# Shaping a minibinder against a DUF4296 protein

The target is a DUF4296 domain-containing protein from Cytophagales. Its binding site is a largely helical surface where aromatic and aliphatic side chains lie among charged ones, mostly lysines and arginines.

Target sequence: MKKTISLFAMLLISIFYCYQTSYAQQANGISAEQKAKVKAQIAEDIAKLSLNDGQKKSYKDITIKYVKQFQGLKNSSSGRFAKYRKFKSIISAKNKEMKKVLSKPQYQIYLDTQEKRIEEMKSRQ

The starting binder has 67 residues and three helices: SRRRRRMERYREAFFNVMDAFFAGGPDESEEMLEELIAEAEENGDEEILEEALEELMDFLLRLNFNQ

Every structure and outcome here reflects a computer model's picture of the interface, and none was measured in a laboratory. Each mutant is made from the running best and compared with it. Replacements are always in the binder, and residues numbered above 67 always belong to the target.

## Helices 2 and 3

Ser29Leu is predicted to destabilize the complex. The serine, on binder helix 2, hydrogen-bonds to target Lys88, which a leucine side chain cannot do. Losing that bond is a plausible cause, but the mutant cannot be placed reliably on the target.

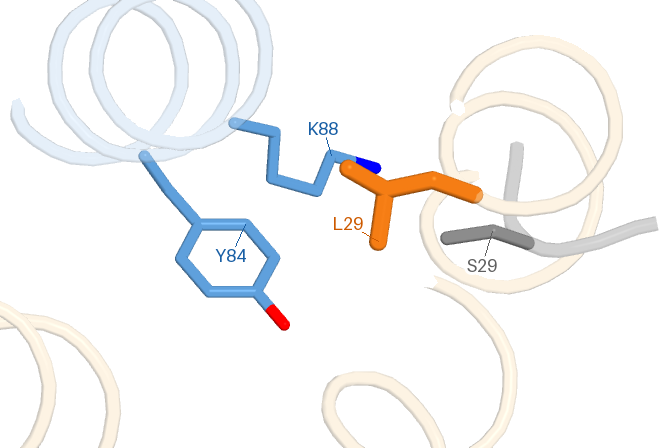
Ser29Leu laid onto the earlier pose, with the old side chain gray, the new one orange, and target Tyr84 and Lys88 blue. The close-ups each come from a single predicted structure, whose polar contacts are dashed; the text counts only contacts that most of the models share.

Leu61Phe gives a large predicted gain and becomes the running best. On helix 3, leucine lies against target Phe70, Lys74 and Phe87; phenylalanine keeps the latter two and trades Phe70 for Leu73. The broader ring probably fills this mostly nonpolar patch better. Nearby, binder Leu60 gains contact with Tyr84, although helix 1 loses some packing.

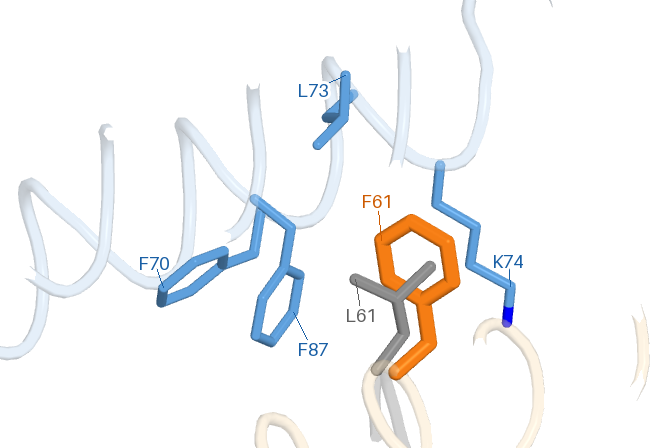
Leu61Phe beside target Phe70, Leu73, Lys74 and Phe87.

Arg62Ala+Leu63Val is predicted to bind more weakly. Alanine scarcely reaches target Met121, where the arginine rested, while valine keeps Met121 but gives up leucine's contacts with Arg117 and Ile118. Both side chains get shorter, so lost packing at either could be responsible.

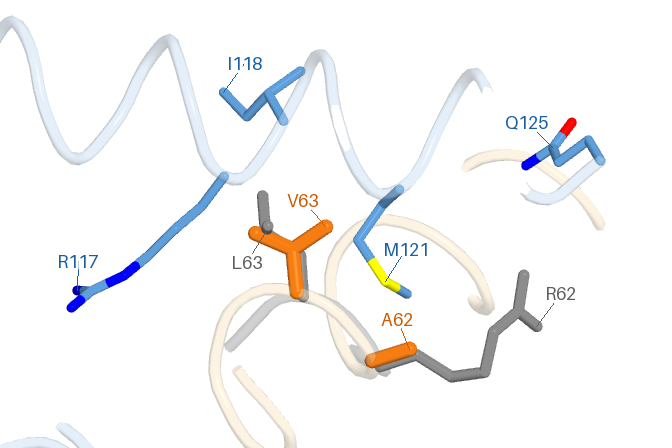
Arg62Ala+Leu63Val with target Arg117, Ile118, Met121 and Gln125.

Glu30Lys+Phe65Ile brings a large predicted loss. Binder Glu30 forms salt bridges with target Arg85 and Lys88, and binder Phe65 nestles among target Gln34, Val67, Phe70 and Gln71. Charge repulsion and removal of the ring are both reasonable suspects, but the mutant's position is too uncertain to reveal its contacts.

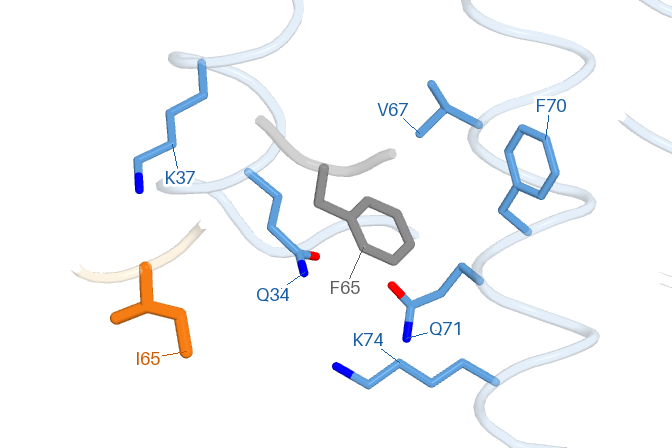
Phe65Ile superimposed on the earlier pose, near target Gln34, Val67, Phe70 and Gln71.

## Helix 1 and its neighbor, helix 2

Asp19Lys+Phe21Val is predicted to stabilize the complex, and both replacements are carried forward. Aspartate pairs with target Lys122 but sits close to the like-charged Glu119; lysine instead forms a salt bridge with Glu119 and lies along Glu115. Binder Glu12 takes over the pairing with Lys122. Valine preserves phenylalanine's contacts with Lys88 and Ile91, and its backbone gains a hydrogen bond to Asn95. Better charge matching, a more compact fit, or both may account for the gain.

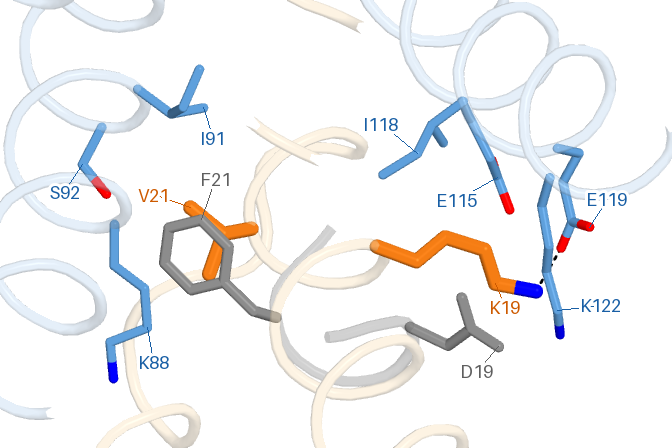
Asp19Lys+Phe21Val with target Lys88, Ile91, Glu115, Glu119 and Lys122.

Ala23Arg is predicted to be harmless but no real help, so the running best stands. Alanine only grazes target Leu111 and Glu115, whereas arginine makes a salt bridge with Glu115. Other helix 1 contacts shift, and binder Val21 loses its bond to Asn95. These changes may cancel out, or the new bridge may simply be worth little.

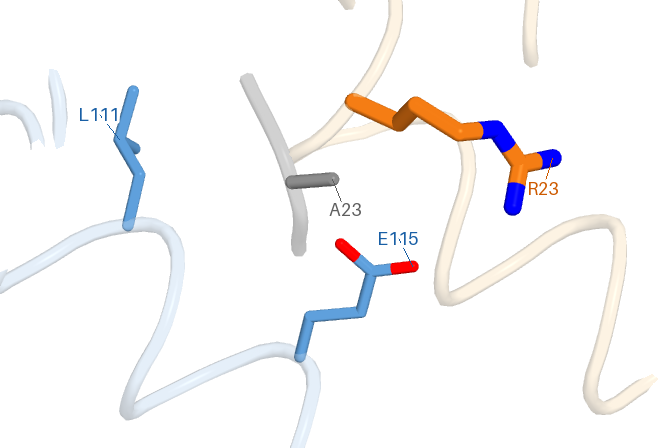
Ala23Arg next to target Leu111 and Glu115.

For Leu33Tyr, on helix 2, the result is a predicted loss. Tyrosine retains leucine's contacts with target Tyr84 and Arg85, reaches Phe81 and hydrogen-bonds to Arg85. However, binder Phe14 loses Phe81, and binder Val17 and Leu60 lose Tyr84. The larger side chain seems to win contacts at the expense of the surrounding packing.

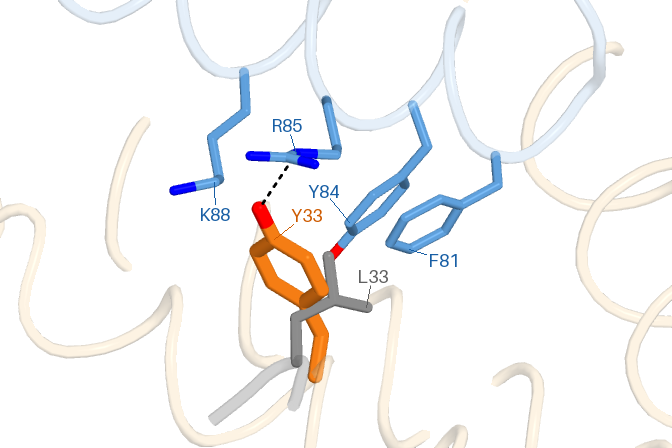
Leu33Tyr among target Phe81, Tyr84, Arg85 and Lys88.

Val21Leu is predicted to bind much more weakly. Leucine still meets target Lys88 and Ile91, but the backbone bond to Asn95 disappears, as does the one from binder Phe22 to Gln114. Compact valine may let helix 1 sit closer. The Asn95 bond alone is an unlikely explanation, since Ala23Arg loses it with little overall effect.

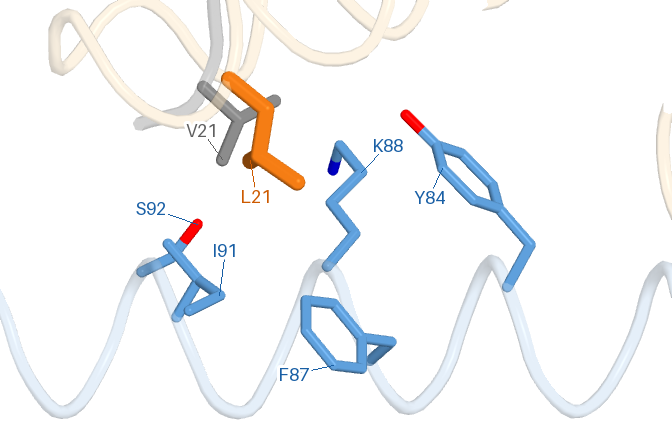
Val21Leu with target Tyr84, Phe87, Lys88, Ile91 and Ser92.

## Helix 3 around target Phe87 and Met121

Phe61Leu, which restores the starting residue, is predicted to be very harmful. Leucine keeps target Lys74 and Phe87 but misses Leu73, and binder Leu56 and Leu60 both lose contact with Tyr84. This mirrors Leu61Phe and suggests that the ring also supports packing farther along helix 3.

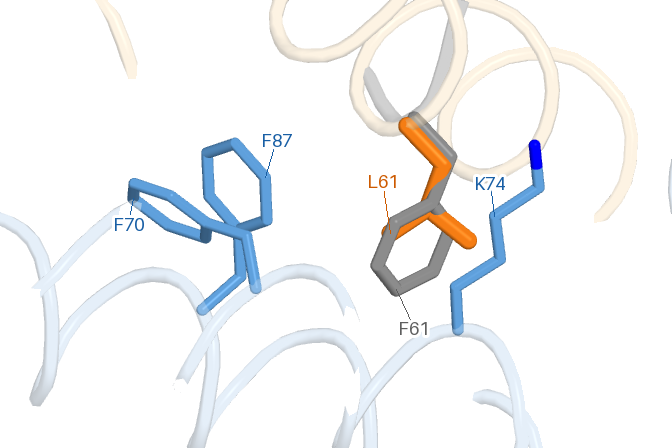
Phe61Leu near target Phe70, Lys74 and Phe87, with the old binder laid onto the new pose.

A predicted loss follows from Met57Phe. Methionine lies across target Lys83, Tyr84 and Phe87; phenylalanine exchanges Phe87 for Arg80, and binder Phe65 loses touch with Lys74. A rigid ring may fit this space less comfortably than a flexible chain, though the contacts alone do not settle the matter.

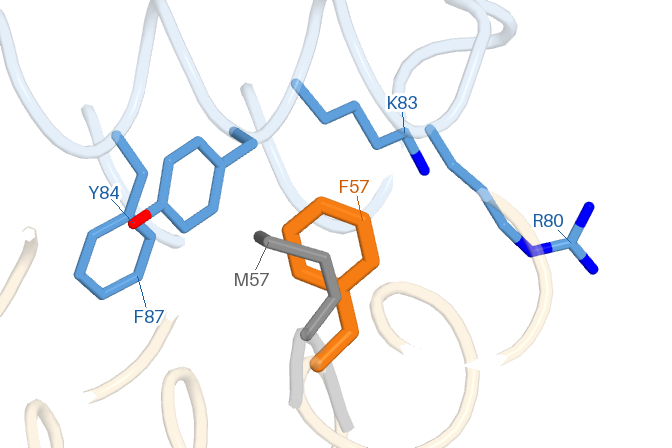
Met57Phe beside target Arg80, Lys83, Tyr84 and Phe87.

Glu12Leu+Arg62Tyr is predicted to destabilize the complex. Leucine removes the salt bridge from helix 1 to target Lys122. Tyrosine settles against Met121, which arginine only brushes in the running best, but binder Phe59 loses Ile118 and binder Leu60 loses Tyr84. The added contact apparently fails to cover these costs.

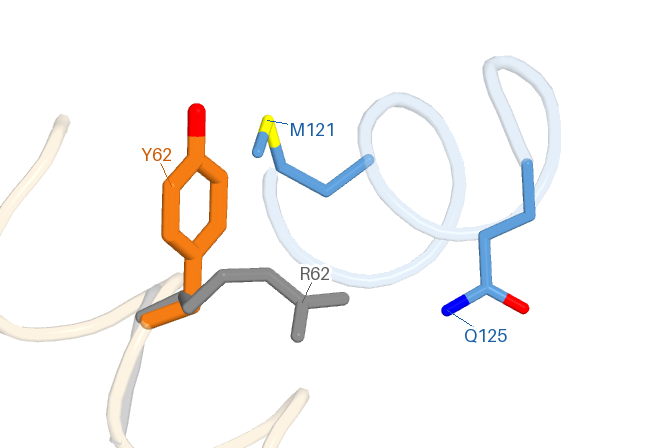
Arg62Tyr with target Met121 and Gln125.

Met57Leu+Asn64Glu is predicted to bind more tightly and becomes the running best. Leucine keeps target Lys83 and Tyr84 and swaps Phe87 for Arg80, while glutamate adds Phe87 to asparagine's contact with Phe70. Leucine thus has the same partners as phenylalanine in Met57Phe. Its smaller shape may suit them better, or glutamate's longer chain may compensate at Phe87; neither replacement can be credited alone.

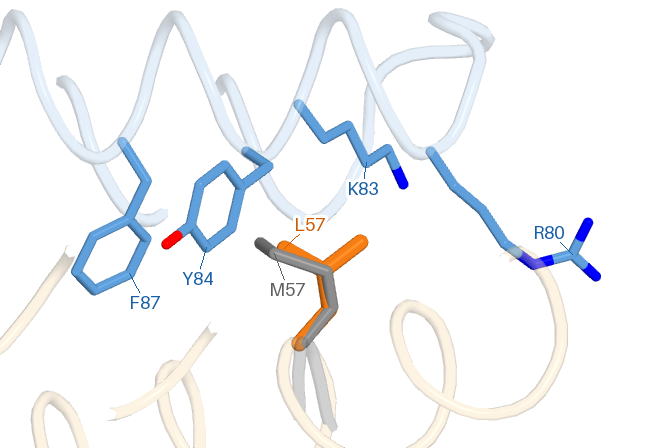
Met57Leu among target Arg80, Lys83, Tyr84 and Phe87.

Phe59Val+Asn66Pro produces a predicted loss. Phenylalanine spans target Ile118, Met121, Lys122 and Gln125, whereas valine reaches only Met121 and Gln125. Binder Val17 and Leu60 also lose Tyr84. In the terminal loop, asparagine and proline both merely skim target Lys37. Reduced packing is the visible suspect, although proline could also constrain the backbone unfavorably.

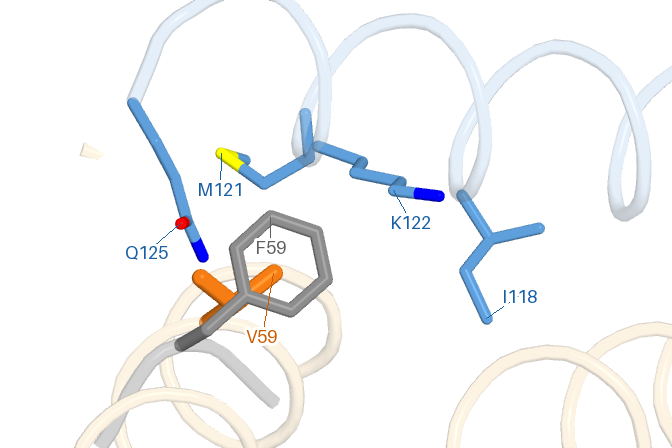
Phe59Val facing target Ile118, Met121, Lys122 and Gln125.

## The helical face and the binder's C-terminal end

Met18Asp+Gln67Trp is predicted to be harmful. On helix 1, methionine contacts target Tyr84, Phe87 and Lys88; aspartate retains only Tyr84, adding a hydrogen bond to it. Binder Phe14 loses both Phe81 and its backbone bond to Tyr84. At the binder's tip, tryptophan rests on target Gln34, whereas glutamine hardly reached target Lys37. A charge amid aromatic packing may cost more than the tip can repay.

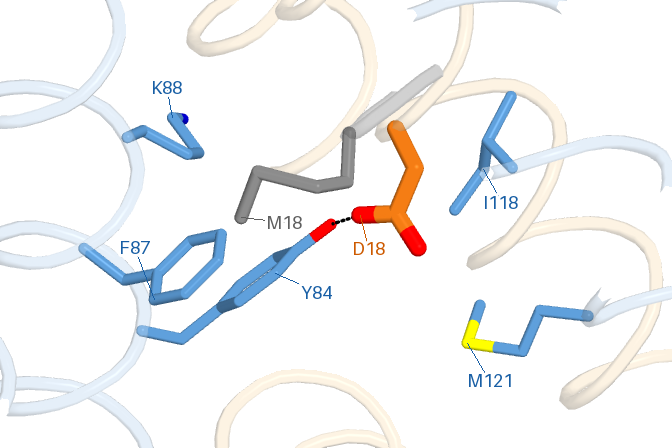
Met18Asp with target Tyr84, Phe87, Lys88, Ile118 and Met121.

Lys19Pro+Leu63Glu is predicted to destabilize the complex severely. Proline touches target Ile118 and Glu119 but forfeits lysine's salt bridge, and binder Glu12 loses its bridge to Lys122. Lacking a backbone amide hydrogen, proline may also distort helix 1. Glutamate keeps Met121 but sheds leucine's contacts with Arg117 and Ile118, so either replacement could do the damage.

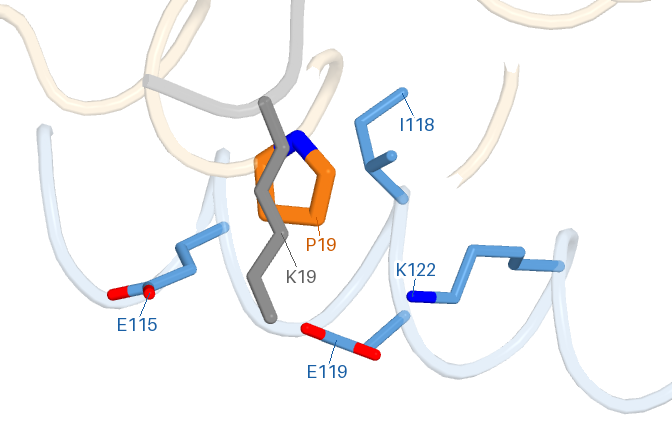
Lys19Pro near target Glu115, Ile118, Glu119 and Lys122.

With Leu33Tyr+Phe65Ala, the design is predicted to bind more weakly. Tyrosine here contacts target Tyr84 and Arg85, just as leucine does. Alanine gives up the ring's packing against target Gln34, Phe70, Gln71 and Lys74, making only a backbone hydrogen bond to that Gln34. Binder Phe14 and Val17 lose the same contacts as with Leu33Tyr alone. New salt bridges from binder Glu64 to Lys94 and Arg117 appear insufficient to compensate.

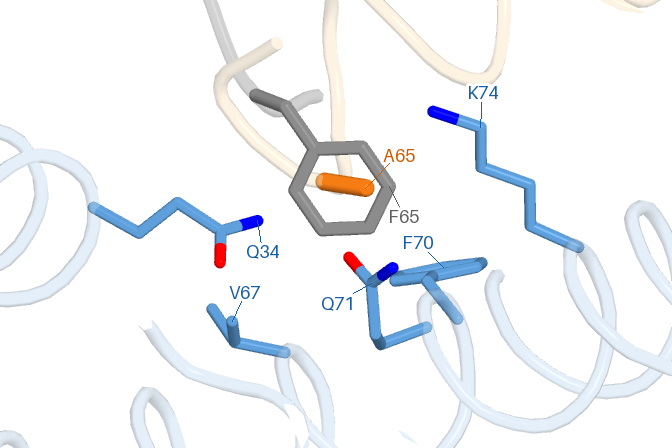
Phe65Ala with target Gln34, Val67, Phe70, Gln71 and Lys74.

## The interface as a whole

The overall best design carries Asp19Lys+Phe21Val+Met57Leu+Leu61Phe+Asn64Glu. It shows a large predicted gain over the start, and its interface is modelled with confidence.

Its sequence: SRRRRRMERYREAFFNVMKAVFAGGPDESEEMLEELIAEAEENGDEEILEEALEELLDFLFRLEFNQ

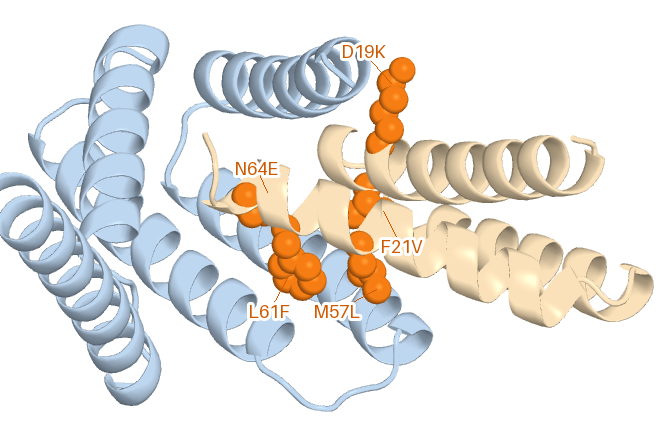
The whole final complex, with the target pale blue, the binder pale orange and side chains that differ from the start as orange spheres.

The predictions favor a binder that covers target Phe81, Tyr84 and Phe87 with nonpolar side chains, including binder Phe14, Val17, Met18, Leu33 and Leu60. The clearest single preferences are an aromatic ring at binder position 61 and valine over leucine at 21. Aliphatic chains are preferred to rings at 33 and 57. Paired replacements suggest, less directly, keeping large hydrophobic residues at 59, 63 and 65.

Around this core, the favored design matches charges: binder Glu12 with Lys122, Lys19 with Glu119, Glu30 with Arg85 and Lys88, and the untested Glu50 and Glu54 with Arg80. It also keeps a small hydrogen-bonding residue at 29. The predictions argue against proline within helix 1, acidic residues at 18 or 63, and added bulk that gains a local contact while loosening the packing around target Tyr84.